# Designing a minibinder for an IrrE N-terminal-like domain: reading the interface edit by edit

Start with a histidine. It sits on a helix of the target, with two more histidines close by on the same face, and a good binder has to cover that patch with side chains that like aromatic, partly polar company. The target is the IrrE N-terminal-like domain-containing protein from Chloroflexota. IrrE-family proteins typically carry a metalloprotease-like HExxH motif, and two of these histidines belong to it.

Target sequence: MVNPRLKSEKILADLQYNFQDFTIDHFIKWIGELKSRRILSYPLNMSAGLFGAWLTDDEEPNEYIFYRADVPPMHQIHIQLHELAHFLLGHPTLHITRELLAAALRGEGELPFNELARLRSTLKPEDSRSIREVESEILASVIQEQIIRHSQLDQLTRGISSDKNIANYLKDLGMI

Starting binder, a 68-residue minibinder: MTVEELVEKAREVIKKYKEIELFFEFVFKAQDELNELVEKSGFSDIDVFVVFFIERKKFKEEEEKKKQ

The two are predicted to dock like this:
Amino acid sequence: MVNPRLKSEKILADLQYNFQDFTIDHFIKWIGELKSRRILSYPLNMSAGLFGAWLTDDEEPNEYIFYRADVPPMHQIHIQLHELAHFLLGHPTLHITRELLAAALRGEGELPFNELARLRSTLKPEDSRSIREVESEILASVIQEQIIRHSQLDQLTRGISSDKNIANYLKDLGMI
Amino acid sequence: MTVEELVEKAREVIKKYKEIELFFEFVFKAQDELNELVEKSGFSDIDVFVVFFIERKKFKEEEEKKKQ
């Protein structure tokens, strides 16, 4: 059985992304160029129980990431990492037209979030959808660790004030 | 508040919501507790987020070992 964390570390290493001065927009652009896809990310108002989605265009090489707008920025980044992880892992998703996308962004259309939520509703490890959510969480967590590590190293290198006790906490854990 | 106290308080919140599998679902569900800690601790929202992320990962790893 393949170690899921090692698989995620290999996927991340193969991206060859430089996490110095990380932004989620730059990371998304890098992945899109590497995979020859246009990846677009949108904040949306979402109903309870739905946090994010990755959907693909039905005709163009476009990938659409949606994340709930009503959470703090660090949470929005993590949601986007989770959806990007689905894409990087090659998980199945749903297709939409650009007309539906445009209508949804104006608040006039309904994206197929109910169908996507069914793909994500299983919390118990009995079928492939539950396995896919665990895989995506592991990859998102591996990426999140790199963001944390490099953010702290960048602050220390530049002499920017960081809470010394948080830096020591991370150092004691081997993160920096 | 010390970082050790923040870690202890974060662990209490993580334990309260231990059945939630995904981190972003946990953060959403525990949002009031996280906000209260940011207000009371003197640590930034980013630092509190980082502590919660790390401590929850550690908690989940410990729980997996107990099931073996």

The histidine in question is the target's His78, flanked by His75 and His82. In the starting model, binder Phe23 and Phe24 cover this patch, and Phe24 and Phe28 reach the target's Phe51. Binder Leu22 sits by Glu137. On the other side, binder helix 3 runs along the target's Ile148, Ile166 and Tyr169, while binder Lys57 pairs with Glu145.

Structures and verdicts alike are computed: the ranking reflects how good each interface is predicted to be, and nobody has measured an affinity here. Whether any of these designs really binds is unknown. Each design below is compared with the running best at that point.

## 1. p.Leu22Arg + p.Asp47Trp

Judged against the running best, the p.Leu22Arg + p.Asp47Trp variant's predicted hold on the target is much looser. The running best stays as it was.

Before the edits, binder Leu22, in a loop, packs against the target's Glu137, and Asp47, on helix 3, lies against Ile166. Afterwards the model can't settle on a way to dock the binder, so there are no new contacts to read. Trading a small acid for a bulky Trp may be hard to accommodate at 47, but the pair can't be split.

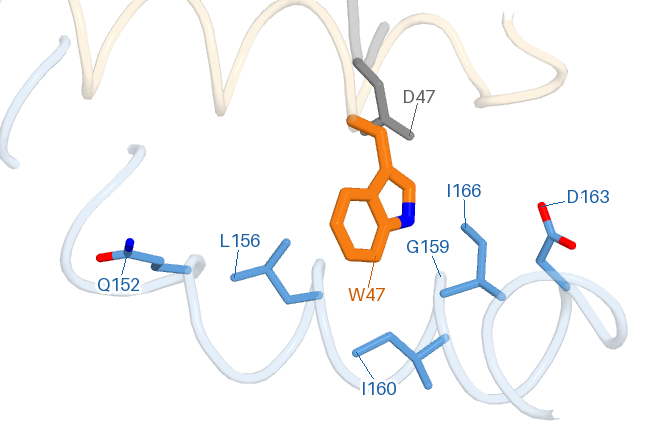
Close-up of p.Asp47Trp, with the old side chain in gray, the new one in orange and the target's residues, including Asp163 and Ile166, in blue. Throughout, dashed lines are the polar contacts of just the one model drawn; the text goes by what most predictions agree on, which may be fewer bonds.

## 2. p.Leu22Asp + p.Val51Ile

Per the model, p.Leu22Asp + p.Val51Ile probably impairs recognition of the target, and badly. Neither edit is kept.

Leu22 again starts out against the target's Glu137, and binder Val51, on helix 3, against Tyr169. The docked arrangement is lost once more, so the new side chains can't be placed with any trust. Asp22 would put a negative charge near the target's Glu133 and Glu137, a plausible source of repulsion, though Ile51 may share the blame.

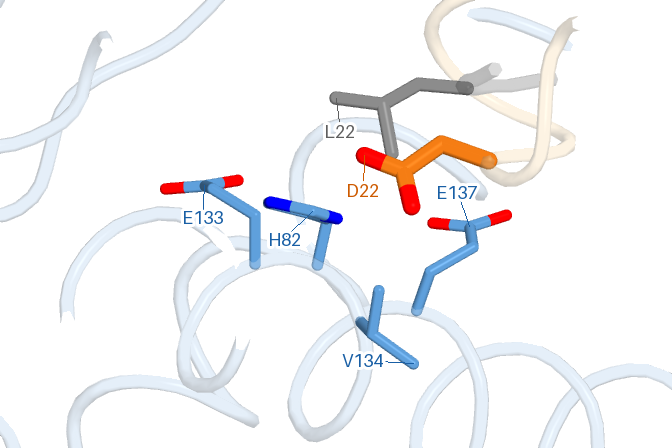
Close-up of p.Leu22Asp, with the target's His82, Glu133, Val134 and Glu137.

## 3. p.Leu22Phe + p.Asp45Glu

The p.Leu22Phe + p.Asp45Glu mutant should bind the target more avidly than the running best, according to the prediction. Both edits are carried forward.

Where Leu22 meets only the target's Glu137, Phe22 packs against Ser128, Glu133, Val134 and Glu137. The likely benefit is size: a larger nonpolar side chain covers more of the target. Binder residue 45, at the start of helix 3, goes from no steady contact to a marginal approach to the target's Pro72 and Pro73. Nearby, the backbone of binder Phe24 now hydrogen-bonds to His75. The contacts point to Phe22, but the two edits were not tested apart.

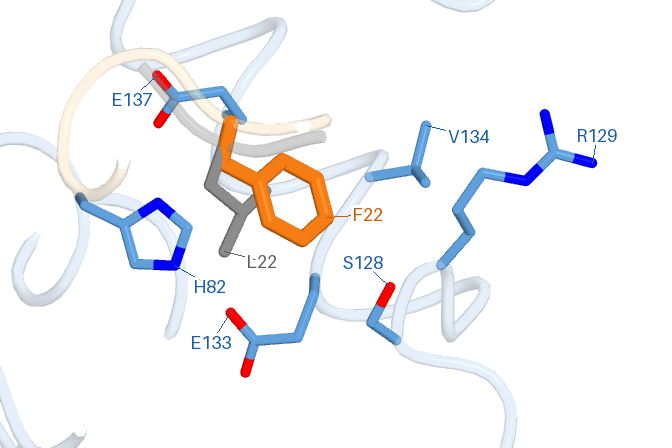
Close-up of p.Leu22Phe, with the target's Ser128, Glu133, Val134 and Glu137 among the residues drawn.

## 4. p.Phe23His + p.Ile54Met

Judged against the running best, the p.Phe23His + p.Ile54Met variant's predicted hold on the target is looser. The running best is unchanged.

Binder Phe23, on helix 2, packs against the target's His78. His23 loses that packing and keeps only a hydrogen bond from its backbone to Glu137. Met54, on helix 3, does well on paper: it holds the target's Tyr169 and Leu173, as Ile54 did, and adds Met175. The smaller, more polar ring at 23 may therefore be the costlier change, but that is an inference from a paired edit.

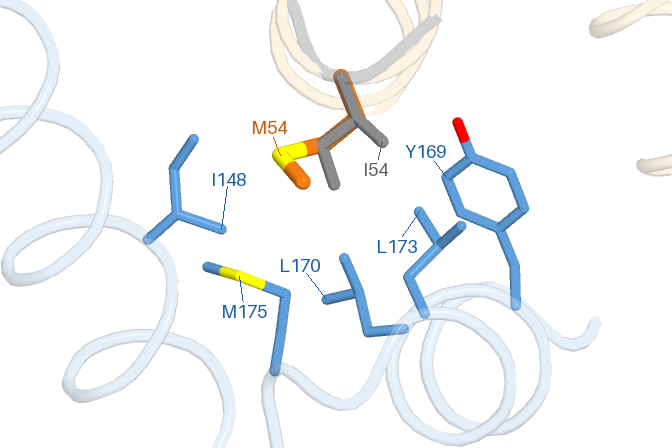
Close-up of p.Ile54Met, with the target's Ile148, Tyr169, Leu170, Leu173 and Met175.

## 5. p.Glu4Lys + p.Val50Ile

Per the model, p.Glu4Lys + p.Val50Ile probably impairs recognition of the target. Neither edit goes forward.

Binder residue 4, on helix 1, has no steady contact with the target as Glu or as Lys. Val50, on helix 3, touches the target's Ile148 and Ile166; Ile50 keeps the first and loses the second. The extra bulk may fit poorly in a spot already filled by Val. Other contacts shift in both directions, so this explanation is tentative.

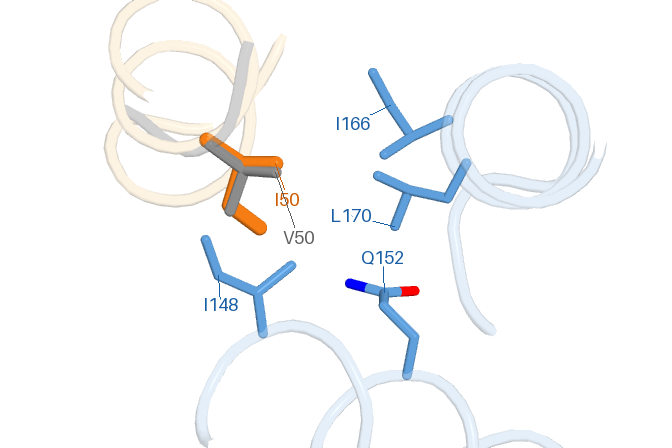
Close-up of p.Val50Ile, with the target's Ile148, Gln152, Ile166 and Leu170.

## 6. p.Phe23Lys + p.Phe24Gln

The p.Phe23Lys + p.Phe24Gln mutant should bind the target far less avidly than the running best, by prediction. The running best stands.

These neighbors on binder helix 2 cover the histidine patch: Phe23 packs against the target's His78, and Phe24 against Phe51, His82 and Glu137. With both replaced, the model finds no dependable docking. Losing two aromatic side chains at once probably strips away much of the nonpolar contact here, though the share owed to each is unknown.

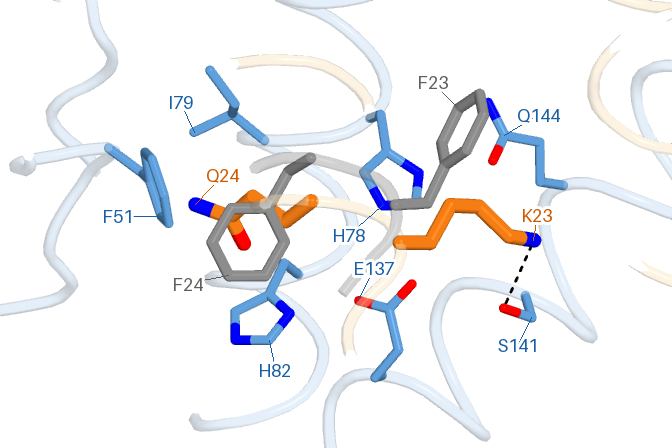
Close-up of p.Phe23Lys and p.Phe24Gln, with the target's Phe51, His78, His82 and Glu137 among the residues drawn.

## 7. p.Val27Leu + p.Glu45Ile

Judged against the running best, the p.Val27Leu + p.Glu45Ile variant's predicted hold on the target is looser. Both edits are dropped.

Binder Leu27, on helix 2, packs against the target's His75 just as Val27 does. Ile45 loses even the marginal approach that Glu45 made to Pro72 and Pro73. Elsewhere, binder Ile46 comes away from the target's Met74, and Val50 and Val51 both lose Ile166. A nonpolar side chain at 45 seems to find no partner, which makes it the likelier weak point, without proof.

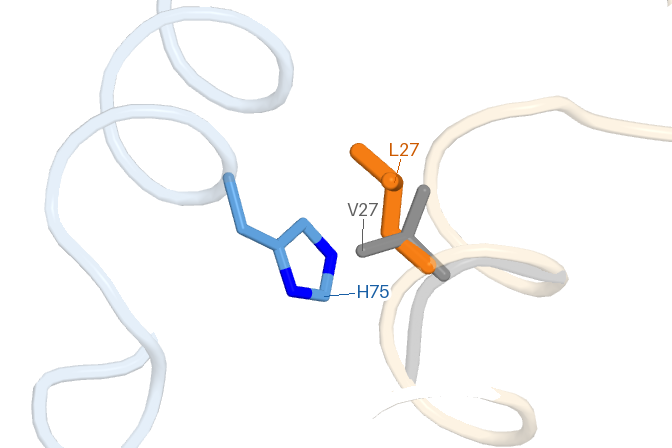
Close-up of p.Val27Leu, with the target's His75.

## 8. p.Asp47Leu + p.Val51Ile

Per the model, p.Asp47Leu + p.Val51Ile probably impairs recognition of the target. The running best remains in place.

Leu47 still packs against the target's Ile166, so that contact alone doesn't explain the result. At 51 the change is clearer: Val51 rests on the target's Ile166 and Tyr169, whereas Ile51 only just reaches Tyr169. Binder Ile54 also loses Tyr169. The larger Ile may crowd this part of the helix, but the two edits can't be separated.

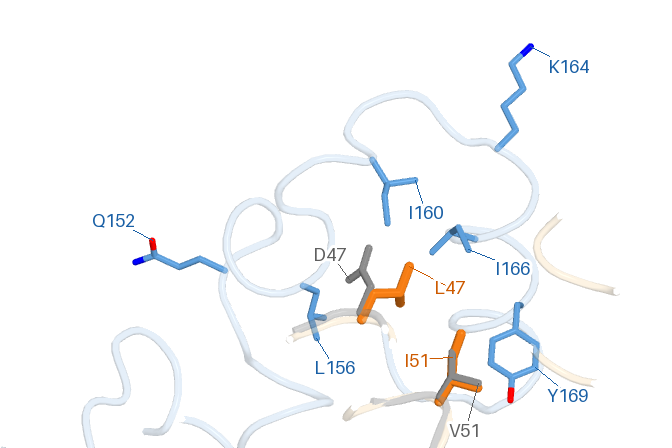
Close-up of p.Asp47Leu and p.Val51Ile, with the target's Ile166 and Tyr169 among the residues drawn.

## 9. p.Asp47Pro + p.Lys57Glu

The p.Asp47Pro + p.Lys57Glu mutant should bind the target far less avidly than the running best, in the model's estimate. Neither edit is retained.

Pro47 packs against the target's Asp163 and Ile166, so it is not short of contacts. Lys57, further along binder helix 3, gives up more: its salt bridge with the target's Glu145 disappears, and Glu57 merely comes near Ser141. Reversing the charge beside an acidic residue is a plausible cause of the drop, though Pro47 may contribute.

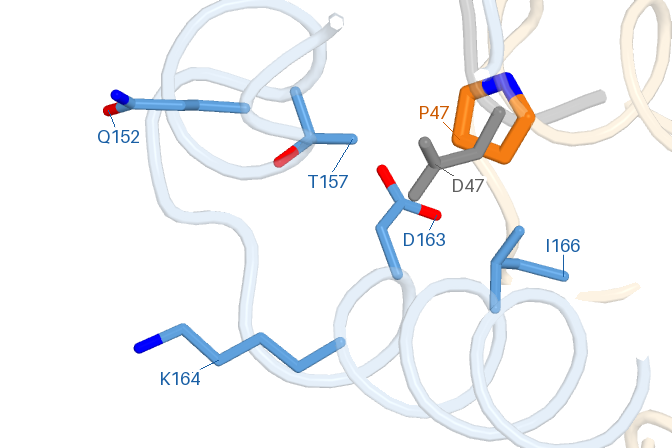
Close-up of p.Asp47Pro, with the target's Asp163, Lys164 and Ile166 among the residues drawn.

## 10. p.Val27Leu + p.Phe28Trp

Judged against the running best, the p.Val27Leu + p.Phe28Trp variant's predicted hold on the target is firmer. Both edits are carried forward.

The partners don't change. Leu27 stays against the target's His75, and Trp28 meets Phe51, Arg68 and Val71, exactly the residues Phe28 met. Trp's larger aromatic surface may make more of those same neighbors, but the contact lists alone don't show why this pair ranks higher.

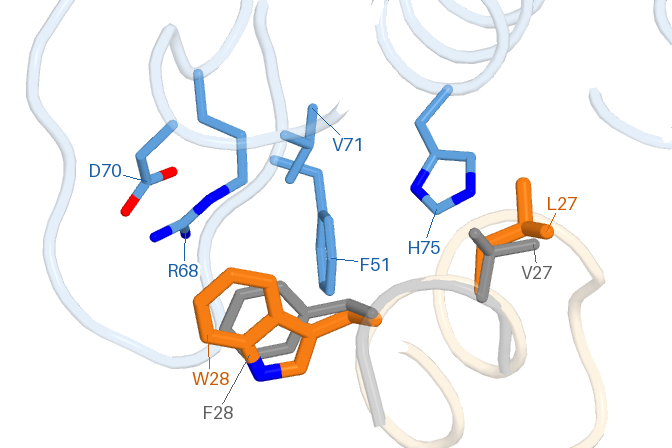
Close-up of p.Val27Leu and p.Phe28Trp, with the target's Phe51, Arg68, Val71 and His75 among the residues drawn.

## 11. p.Phe24Tyr + p.Ile54Leu

Per the model, p.Phe24Tyr + p.Ile54Leu probably leaves recognition of the target intact. With no predicted gain, the running best stays.

Tyr24 keeps the target's Phe51, His82 and Glu137, and its backbone hydrogen-bonds to His75. Leu54 trades the target's Tyr169 for Leu173 while holding Met175. Both edits preserve the general character of the side chain, aromatic at 24 and nonpolar at 54, which fits the level result.

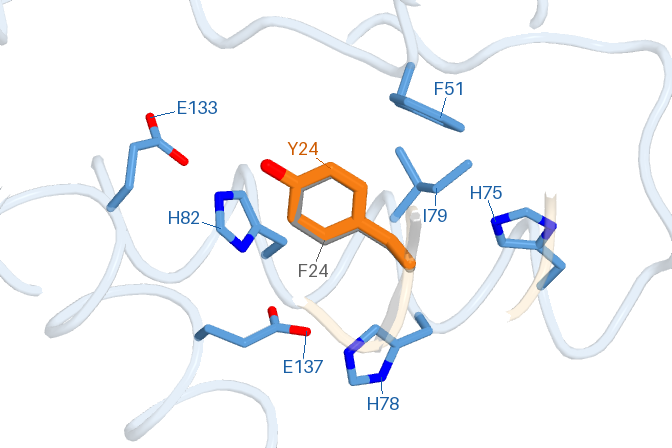
Close-up of p.Phe24Tyr, with the target's Phe51, His75, His82 and Glu137 among the residues drawn.

## 12. p.Phe22Arg + p.Ile54Ser

The p.Phe22Arg + p.Ile54Ser mutant should bind the target far less avidly than the running best, the prediction says. The running best is kept.

Arg22 forms a salt bridge with the target's Glu133 and packs against His82, but Phe22's packing on Val134 and Glu137 is gone. Ser54 is left with only faint contact with Tyr169, Leu170, Leu173 and Met175. Both edits replace nonpolar bulk with something polar, and the new salt bridge apparently doesn't make up for it.

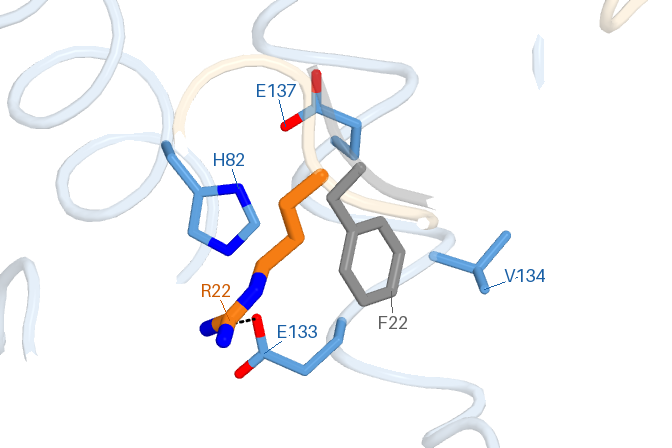
Close-up of p.Phe22Arg, with the target's His82, Glu133, Val134 and Glu137.

## 13. p.Glu25Leu + p.Lys57Leu

Judged against the running best, the p.Glu25Leu + p.Lys57Leu variant's predicted hold on the target is neither firmer nor looser. The edits are not adopted.

Leu25, on binder helix 2, packs against the target's Phe51 as Glu25 does. Leu57 still packs against Glu145 but loses the salt bridge to it. It also removes a positive charge that sat close to the target's Arg5, so a favorable and an unfavorable interaction may roughly cancel.

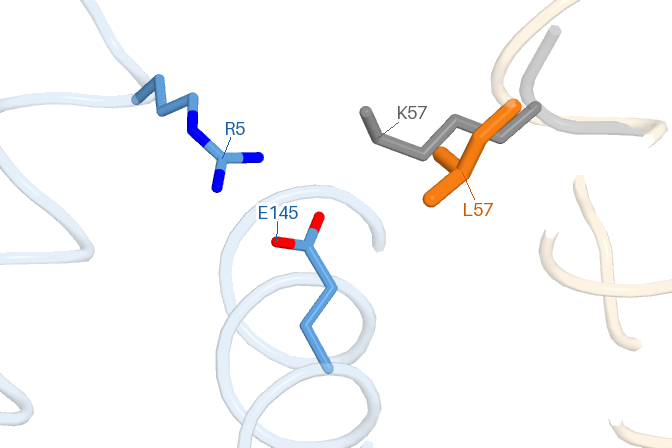
Close-up of p.Lys57Leu, with the target's Arg5 and Glu145.

## 14. p.Val3Asp + p.Phe49Ile

Per the model, p.Val3Asp + p.Phe49Ile probably impairs recognition of the target, and severely. The running best stays put.

Binder Val3, on helix 1, packs against the target's Tyr169, and Phe49, on helix 3, against Met74 and Gln144. After the edits no docked arrangement can be trusted. A charged Asp is a poor stand-in for a nonpolar side chain against Tyr169, but the loss of Phe49's ring could matter as much.

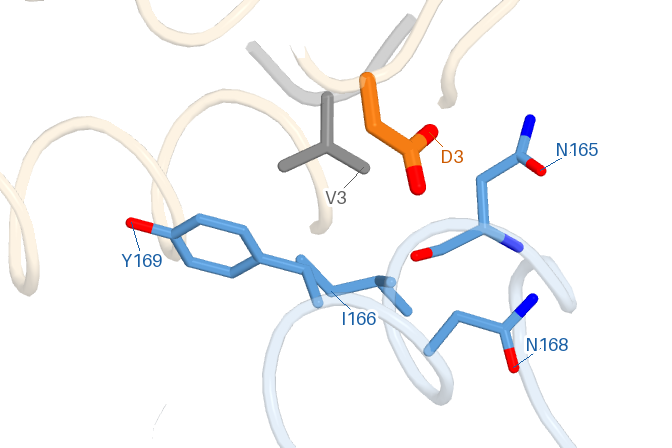
Close-up of p.Val3Asp, with the target's Asn165, Ile166, Asn168 and Tyr169.

## 15. p.Glu21Val + p.Phe53Tyr

The p.Glu21Val + p.Phe53Tyr mutant should bind the target far less avidly than the running best, as modeled. Both edits are set aside.

Tyr53, on binder helix 3, looks well placed. Its side chain hydrogen-bonds to the backbone of the target's Ser141 and to Glu145, and it still packs against Gln144, Glu145 and Ile148. Glu21, in the loop before helix 2, gives up a salt bridge with the target's Arg129, and Val21 comes only loosely near Ser128. That lost charge pair may count, but the contacts don't account for so large a drop.

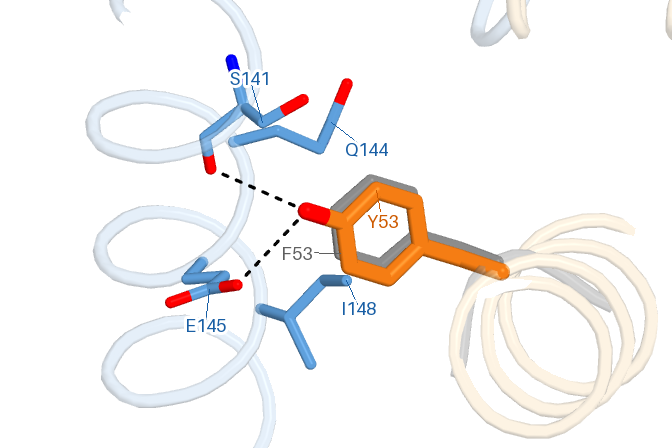
Close-up of p.Phe53Tyr, with the target's Ser141, Gln144, Glu145 and Ile148.

## 16. p.Ile46Lys + p.Ile54Leu

Judged against the running best, the p.Ile46Lys + p.Ile54Leu variant's predicted hold on the target is firmer. Both edits are carried forward.

Lys46, on binder helix 3, still packs against the target's Met74, as Ile46 did. Its neighbor Glu45 gains more: it packs against Pro72 and Met74, and its side chain hydrogen-bonds to the backbone of Met74. Leu54 leaves Tyr169 but packs against Ile148, Leu173 and Met175. Lys has a long enough chain to keep the packing while adding a charge, which may suit position 46, though the pair was not split.

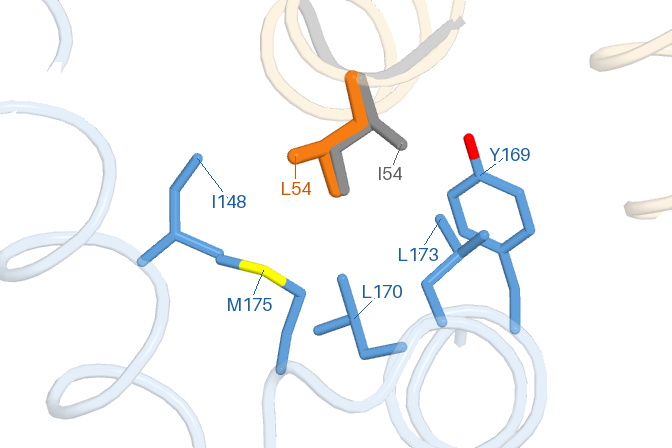
Close-up of p.Ile54Leu, with the target's Ile148, Tyr169, Leu170, Leu173 and Met175.

## The overall best

The last running best is the overall best, and it is predicted to be far better than the starting design. It carries p.Leu22Phe, p.Val27Leu, p.Phe28Trp, p.Asp45Glu, p.Ile46Lys and p.Ile54Leu.

Final binder: MTVEELVEKAREVIKKYKEIEFFFEFLWKAQDELNELVEKSGFSEKDVFVVFFLERKKFKEEEEKKKQ

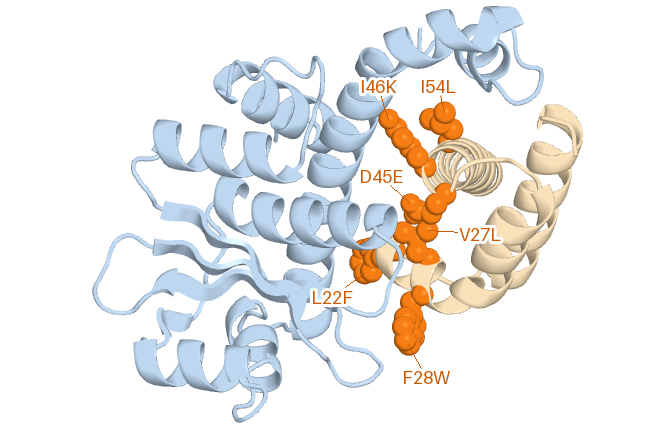
The whole final complex, with the target in pale blue, the binder in pale orange and the side chains that differ from the start shown as orange spheres.

## What this target wants from a binder

The predictions favor a broad nonpolar and aromatic face with a few well-placed charges at its edges. Since every design changed two positions, most of these lessons are leanings.

At binder position 22, they favor a large nonpolar side chain against the target's Glu133, Val134 and Glu137. Phe is in a design that gained, while Arg and Asp appear only in designs that fell far behind. The acidic neighbors alone are no reason to place a positive charge there.

Over the histidines and Phe51, aromatic side chains look best: Phe at 23, Phe or Tyr at 24, and Trp at 28. Polar replacements at 23 and 24 appear only in losing pairs. Position 27 seems to accept Val or Leu against His75.

Along helix 3, Val at 50 and 51 is the safer choice, since Ile did not help at either. Position 54 suits Ile or Leu near Leu173 and Met175; Ser is best avoided, and Met was in a losing pair. Keeping Val3, Phe49 and Phe53 is also sensible, though no edit there was tested alone.

For the charges, Glu45 together with Lys46 is favored beside Pro72 and Met74. Asp47 is worth keeping: Trp, Leu and Pro all came in losing pairs, and in the final model Asp47 hydrogen-bonds to the target's Gln155. At 57, Lys or Leu appears acceptable near Glu145, while Glu is a risk.